# Tuning an antibody against a Chloroflexota peptidase A2 domain

A tyrosine sits on a strand of the target, a peptidase A2 domain-containing protein from Chloroflexota, offering an antibody both an aromatic ring and polar backbone atoms. The site also takes in a helix, other strands and a loop bearing neighbouring arginines.

Target: MSISFSYDSNYQPGAPVVEVTIRRRSEMLLTALIDTGADACILPIDILMEIGAVYLETRQLYGITGHTLSVNLYLLEVQIGPHRMPGIRAVAAKPGAEAILGRDVLNQLILTLDGIAGTTEVS

Starting antibody Fv: VH: EVQLVESGGGLVQPGGSLRLSCAASGYTFTSFDINWVRQAPGKGLEWVGWINPNLEYATYAADFKRRFTFSLDTSKSTAYLQMNSLRAEDTAVYYCAKEGASDSDSEINKDVWGQGTLVTVSS VL: DIQMTQSPSSLSASVGDRVTITCSASQDIVNALNWYQQKPGKAPKVLIYFSKRLESGVPSRFSGSGSGTDFTLTISSLQPEDFATYYCQQLGGQSRTFGQGTKVEIK

Modelled complex:
Amino acid sequence: MSISFSYDSNYQPGAPVVEVTIRRRSEMLLTALIDTGADACILPIDILMEIGAVYLETRQLYGITGHTLSVNLYLLEVQIGPHRMPGIRAVAAKPGAEAILGRDVLNQLILTLDGIAGTTEVS
Amino acid sequence: EVQLVESGGGLVQPGGSLRLSCAASGYTFTSFDINWVRQAPGKGLEWVGWINPNLEYATYAADFKRRFTFSLDTSKSTAYLQMNSLRAEDTAVYYCAKEGASDSDSEINKDVWGQGTLVTVSS
Amino acid sequence: DIQMTQSPSSLSASVGDRVTITCSASQDIVNALNWYQQKPGKAPKVLIYFSKRLESGVPSRFSGSGSGTDFTLTISSLQPEDFATYYCQQLGGQSRTFGQGTKVEIK
Repeated sequence: MSISFSYDSNYQPGAPVVEVTIRRRSEMLLTALIDTGADACILPIDILMEIGAVYLETRQLYGITGHTLSVNLYLLEVQIGPHRMPGIRAVAAKPGAEAILGRDVLNQLILTLDGIAGTTEVS
Repeated sequence: EVQLVESGGGLVQPGGSLRLSCAASGYTFTSFDINWVRQAPGKGLEWVGWINPNLEYATYAADFKRRFTFSLDTSKSTAYLQMNSLRAEDTAVYYCAKEGASDSDSEINKDVWGQGTLVTVSS
Repeated sequence: DIQMTQSPSSLSASVGDRVTITCSASQDIVNALNWYQQKPGKAPKVLIYFSKRLESGVPSRFSGSGSGTDFTLTISSLQPEDFATYYCQQLGGQSRTFGQGTKVEIK
């Protein structure tokens, strides 16, 4: 059975979003942007702390310019409708940043992004 | 060489205020969390809190949340601990510590502590 | 907050002894636990990070084990320079609490 969500028209142009439950020690319902270009989910650090997501590690990403970028990874479960995905390693972002679903979640789902109808179907 | 140097400790009367500095060098300041830890004479380590310079997010242990505030000057690679309404039990050596990353073998990824700065709260 | 229970509070040992120190967390922290050594008048020094990973430059007689809630630091053959106080610290919760410490003294 599929679940449908409307695009968020506050973006210009409208953006595909879904409602997700994130959980570890507690849970929270939030709206997240679908981003197939993101390797991993990205969630605000204050939200990760509120649900008690478990800090796993800090990784250094080394770019071609020799510049390093730290990412802080947190363990949580993501749920979209009946689809529960434990073991998600989300990257922390600044408070107020957009919540983003990356391919670690998206590759576990069948998604239809219908830009004409302005809807996303998840099955 | 990664270094952290605390300064600003000294003698202060109960009810007073003091600002500690933690000057960091030898790594990209915004890439790692800074923890503040204190140790009263003859006692164990007590975590005060942490600040992530990149995420612009801070968390405090409950006992300090109302009286202590972290801040940063990223242009000087310096973290600050503002302590207000000081009490005799706040007498301790205060450390700042750079949290390491999971990638081993790089000096930048090591956990590094400053030498500490003594704060004495006494009439 | 996640509470850390470190045991024992102190122990006496001889050079060459095997020493075991434990920490228990009140909640699952996966592997987010560091072990530190502190000598009098000095800042703490990390020995083990993320439960099992030996920091570079730390002698191989130090090892860490455990995951979830129960963690162990082992010194396989105690050396004179190992007489110090040892602390665990959890990094898996909202706070990053330390155990109360274990003082390792000469018998």

Nothing here is measured at the bench: structures and binding outcomes alike are computed. Numbering runs sequentially along each chain shown.

At the start, light-chain F50 and L91 rest against that tyrosine, target Y55, while heavy-chain W50, L55 and Y57 cover the target helix around I45 and M49. Each round mutates the best design so far, called the reference.

## 1. Heavy-chain L55D, light-chain L91N and R96K

These mutations likely make a far poorer binder than the reference. Heavy-chain L55 originally nestles against target I45, A92 and A93, light-chain L91 meets target Y55, and light-chain R96 grazes target Y74. The variant has no reliable pose. Making both leucines polar may cost hydrophobic contact, but no single mutation can be blamed.

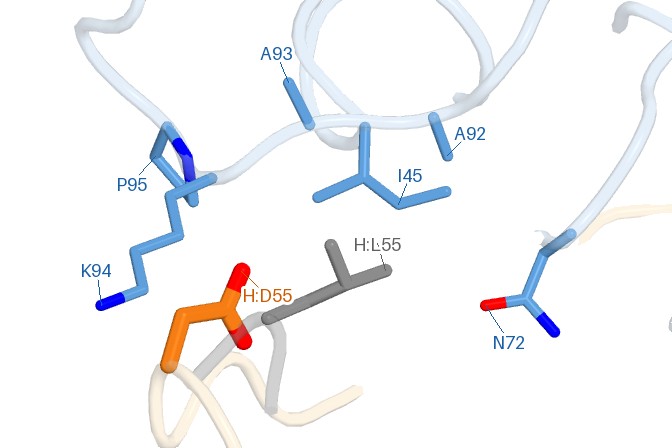
Heavy-chain L55D overlaid on the reference pose near target I45, A92 and A93, with the old side chain gray, the new one orange and target residues blue. The close-ups each come from a single predicted structure, whose polar contacts are dashed; the text goes by what most predictions agree on, which may be fewer bonds.

## 2. Light-chain V30I

With light-chain V30I, predicted binding comes out about equal to the reference. Valine touches target V54, and the longer isoleucine also reaches L56 and L75. However, the hydrogen bond from the light-chain G92 backbone to target R25 disappears, perhaps cancelling the gain. Valine stays.

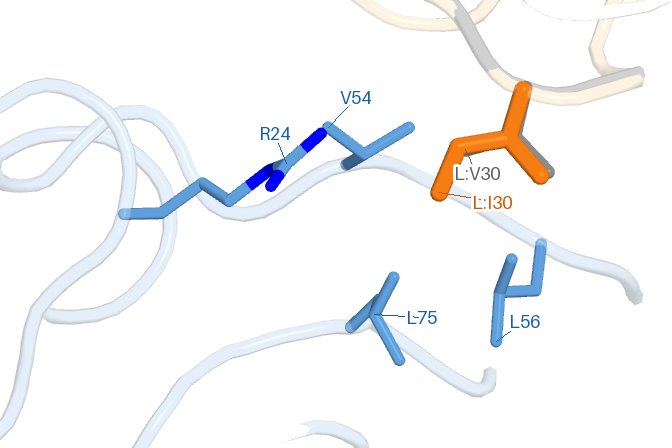
Light-chain V30I beside target V54, L56 and L75.

## 3. Heavy-chain Y57S

For the heavy-chain Y57S variant, predicted binding deteriorates sharply. The tyrosine lies across target I45, D46 and M49, and with serine the antibody cannot be placed confidently. Serine is presumably too small to cover this helix face.

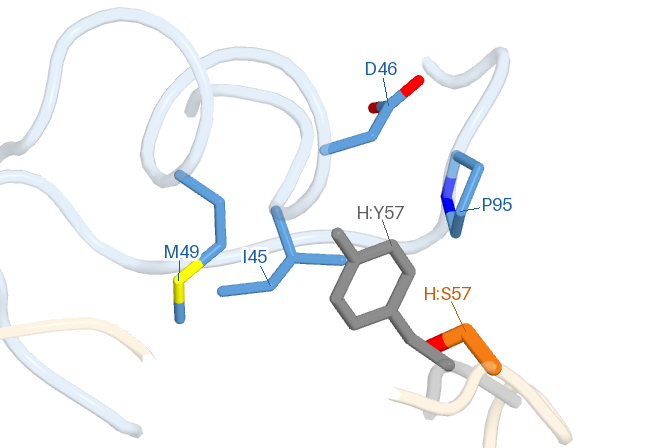
Heavy-chain Y57S overlaid on the reference pose, with target I45, D46 and M49.

## 4. Heavy-chain W50Y, E56A and S102H

This trio is expected to give a much poorer binder. In the reference, W50 contacts target M49, E56 forms a salt bridge with target K94, and S102 hydrogen-bonds to target E57 and T58. No trustworthy pose emerges, so the missing charge and altered shapes all remain suspects.

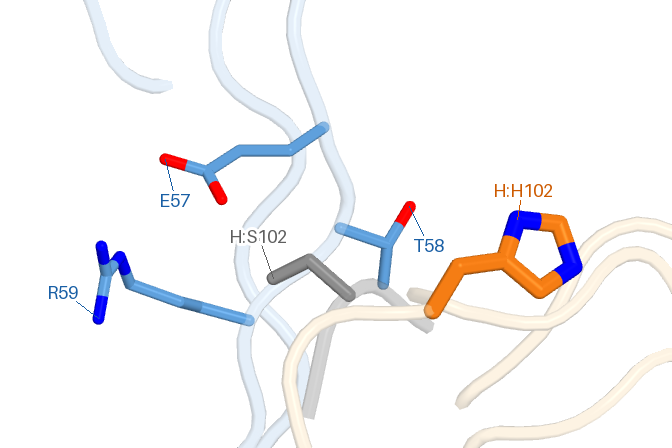
Heavy-chain S102H overlaid on the reference pose, with target E57, T58 and R59.

## 5. Heavy-chain F32L, L55P and E99I

With these mutations, computed binding comes out far weaker. Beforehand, F32 leans on target Q60, L55 sits by target I45, and E99 brushes target Y55. The new contacts are uncertain. Proline could distort its loop, though this round cannot separate that from the other changes.

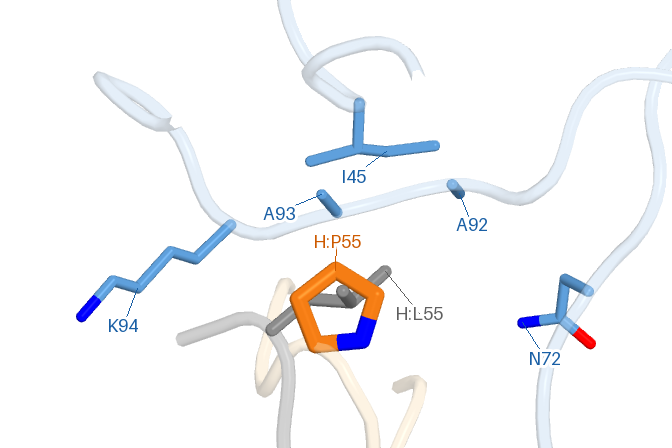
Heavy-chain L55P near target I45, A92 and A93.

## 6. Heavy-chain S31L, light-chain D28W and G92L

For this variant, modelled binding falls steeply. In the reference, light-chain D28 pairs with target R24, the light-chain D28 and G92 backbones hydrogen-bond to target R25, and the heavy-chain S31 backbone bonds to target S70. Without a dependable new pose, the explanation is tentative: tryptophan cannot keep the salt bridge, and leucine may crowd the space where glycine fits.

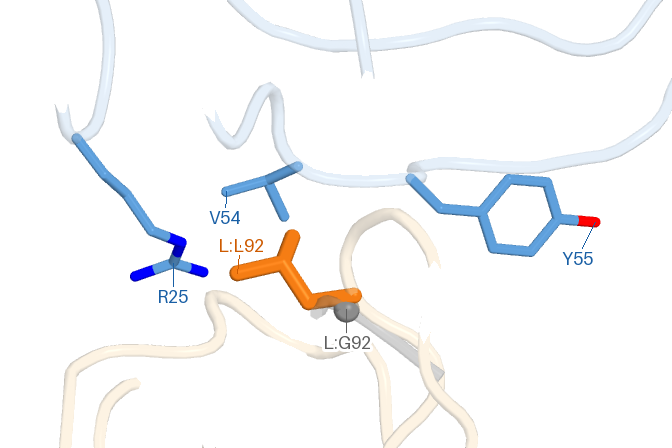
Light-chain G92L overlaid on the reference pose, with target R25, V54 and Y55.

## 7. Heavy-chain G100Q, light-chain D28F and G92L

Together, these likely yield a far poorer binder. Heavy-chain G100 originally only skims target Y55 and T58, and the variant's placement is unresolved. As in round 6, light-chain D28 turns aromatic and G92 becomes leucine, which suggests, without isolating either, that the contacts with the target's arginines matter.

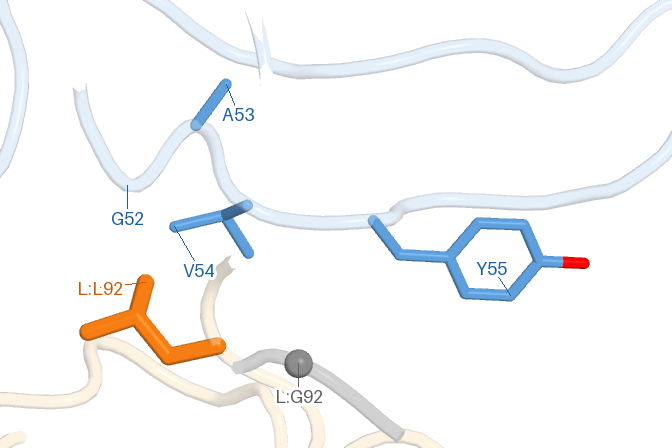
Light-chain G92L near target A53, V54 and Y55.

## 8. Heavy-chain F32L

With heavy-chain F32L alone, predicted binding roughly matches the reference. The side chain trades target Q60 for S70, while heavy-chain D33 gains a hydrogen bond to target N72 and heavy-chain W50 reaches target I45. The mutation is not kept, but it shifts suspicion in round 5 toward L55P, E99I or the combination.

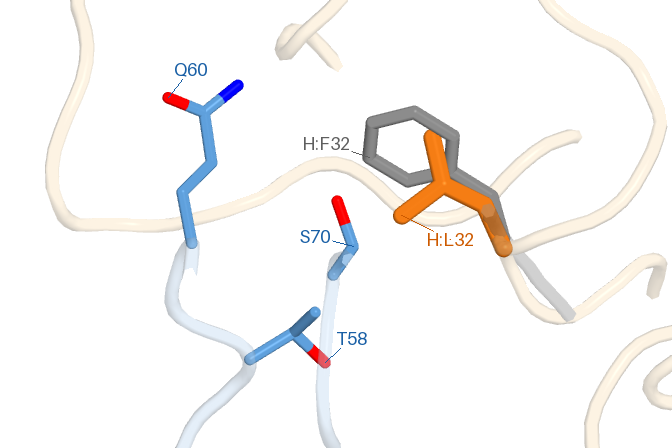
Heavy-chain F32L with target T58, Q60 and S70.

## 9. Light-chain L91Y

For light-chain L91Y, binding is predicted to weaken greatly. Leucine sits against target Y55, whereas tyrosine hardly meets it. Light-chain F50 also loses that ring, and heavy-chain S102 loses its backbone pairing with target T58. The larger side chain seems to shift the interface, and new contacts from heavy-chain S31 and F32 do not compensate.

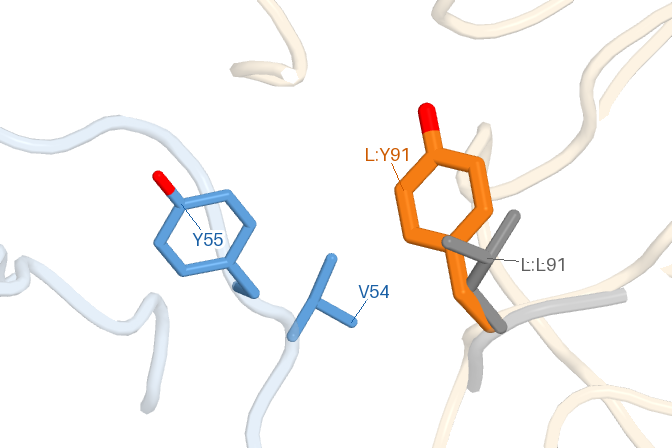
Light-chain L91Y with target V54 and Y55, the old binder overlaid on the new pose.

## 10. Heavy-chain L55F

Heavy-chain L55F is expected to make a much poorer binder. Leucine's fit against target I45, A92 and A93 gives way to an uncertain pose. Phenylalanine is also hydrophobic, so size and shape probably matter here too.

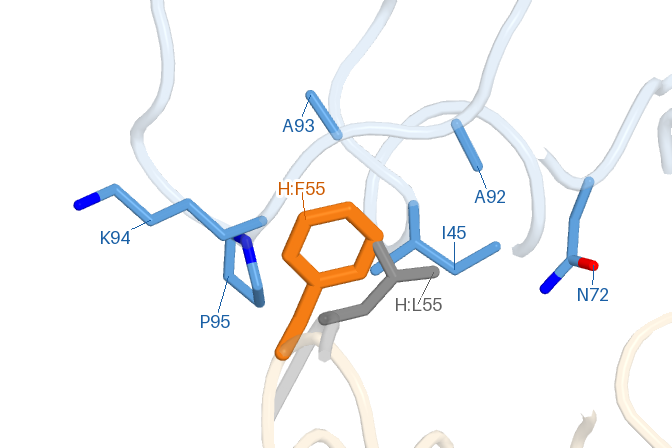
Heavy-chain L55F beside target I45, A92 and A93.

## 11. Light-chain A32S

With light-chain A32S, predicted binding comes out far stronger. Alanine scarcely reaches target Y55, but serine hydrogen-bonds to its backbone. The hydroxyl plausibly satisfies a polar group while adding little bulk. This variant becomes the reference.

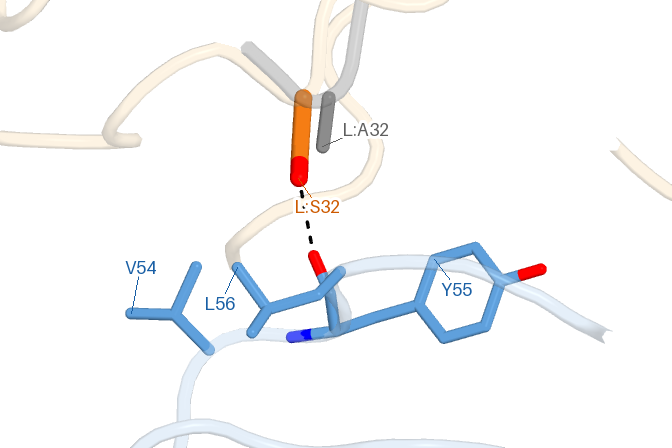
Light-chain A32S with target V54, Y55 and L56.

## 12. Heavy-chain S31D

For heavy-chain S31D, modelled binding stays about level with the new reference. Aspartate retains the backbone hydrogen bond to target S70 and adds packing there, apparently to little effect. It is not carried forward.

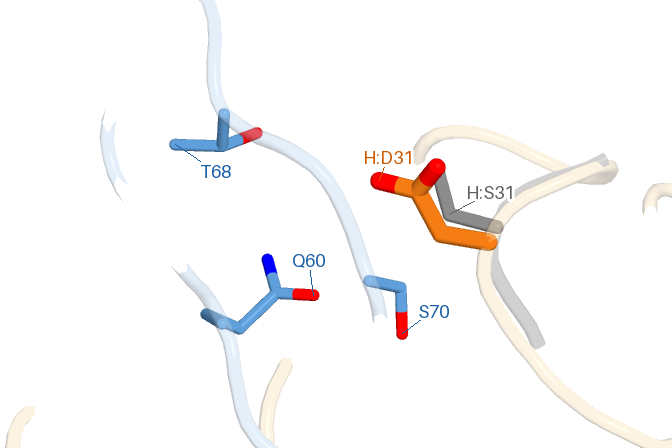
Heavy-chain S31D near target Q60, T68 and S70.

## 13. Heavy-chain S31N

Heavy-chain S31N is likely on par with the reference. Asparagine keeps the backbone bond to target S70, presses against that residue, and adds hydrogen bonds to target Q60 and the T68 backbone. These may merely replace bonds to water. The reference stands.

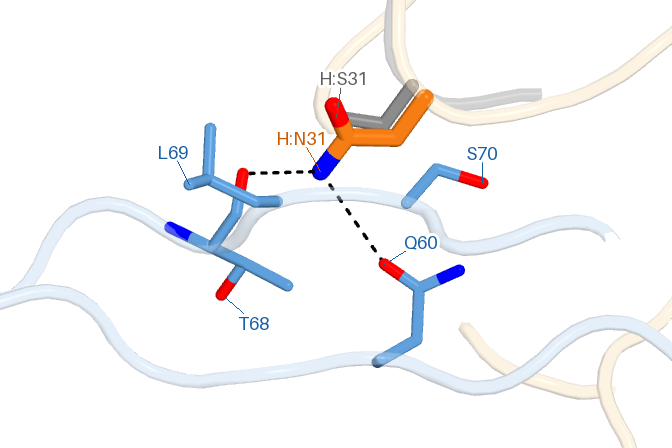
Heavy-chain S31N with target Q60, T68 and S70.

## 14. Heavy-chain S31G, E99N and S102I

With these mutations, computed binding comes out stronger, and all are kept. G31 gives up the bond to target S70, and N99 grazes target Y55 where E99 has no steady contact. I102 loses serine's hydrogen bond to target E57 but still lies against it and preserves the backbone pairing with target T58.

Elsewhere, heavy-chain F32 gains target T58, and heavy-chain D33 replaces N52 as the partner of target N72. Heavy-chain E56 loses packing against target K94, and heavy-chain D103 loses a bond to the target Q60 backbone. These exchanges do not clearly explain the gain, and no single mutation earns the credit.

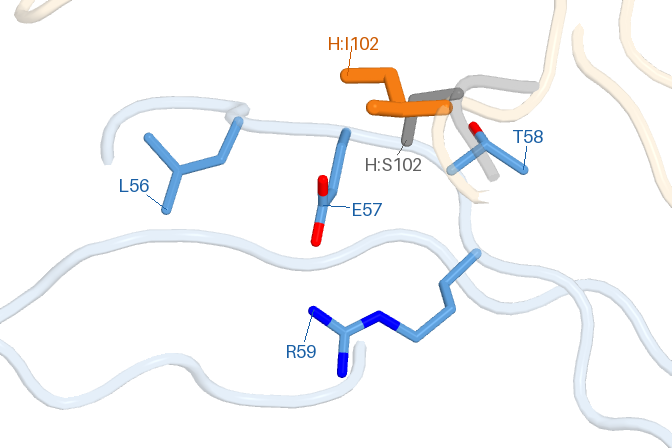
Heavy-chain S102I beside target E57, T58 and R59.

## The final design and its lessons

The best design combines light-chain A32S with heavy-chain S31G, E99N and S102I. It is predicted to bind far better than the start, with a confidently modelled interface.

Final Fv: VH: EVQLVESGGGLVQPGGSLRLSCAASGYTFTGFDINWVRQAPGKGLEWVGWINPNLEYATYAADFKRRFTFSLDTSKSTAYLQMNSLRAEDTAVYYCAKNGAIDSDSEINKDVWGQGTLVTVSS VL: DIQMTQSPSSLSASVGDRVTITCSASQDIVNSLNWYQQKPGKAPKVLIYFSKRLESGVPSRFSGSGSGTDFTLTISSLQPEDFATYYCQQLGGQSRTFGQGTKVEIK

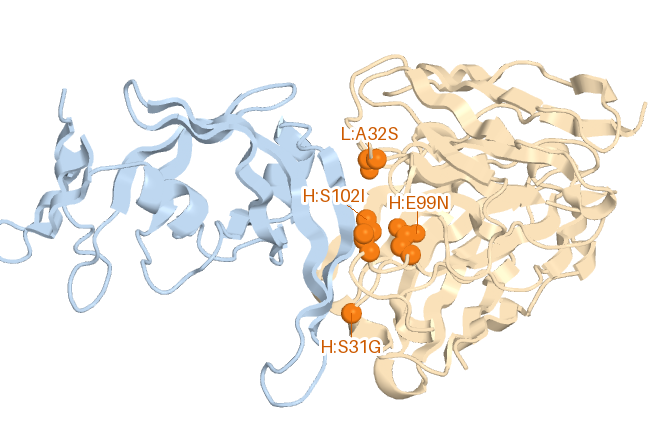
The final complex, with the target pale blue, the binder pale orange and side chains that differ from the start as orange spheres.

Around target Y55, the predictions favor a small hydrogen-bonding serine at light-chain 32 and leucine over tyrosine at light-chain 91. At the target helix, they favor a broad tyrosine at heavy-chain 57 and leucine over phenylalanine at heavy-chain 55.

Less certainly, since the evidence comes from combined mutations, they favor acids at light-chain 28 and heavy-chain 56 facing target R24 and K94, glycine at light-chain 92, and a heavy-chain 102 residue that preserves backbone pairing with target T58. Heavy-chain 31 and 32 and light-chain 30 tolerate modest changes, although extra contacts there bring no clear predicted gain. The changes to avoid are shrinking the tyrosine on the helix, swapping the well-fitted leucines for rings, and placing bulky hydrophobic groups against the target's arginines.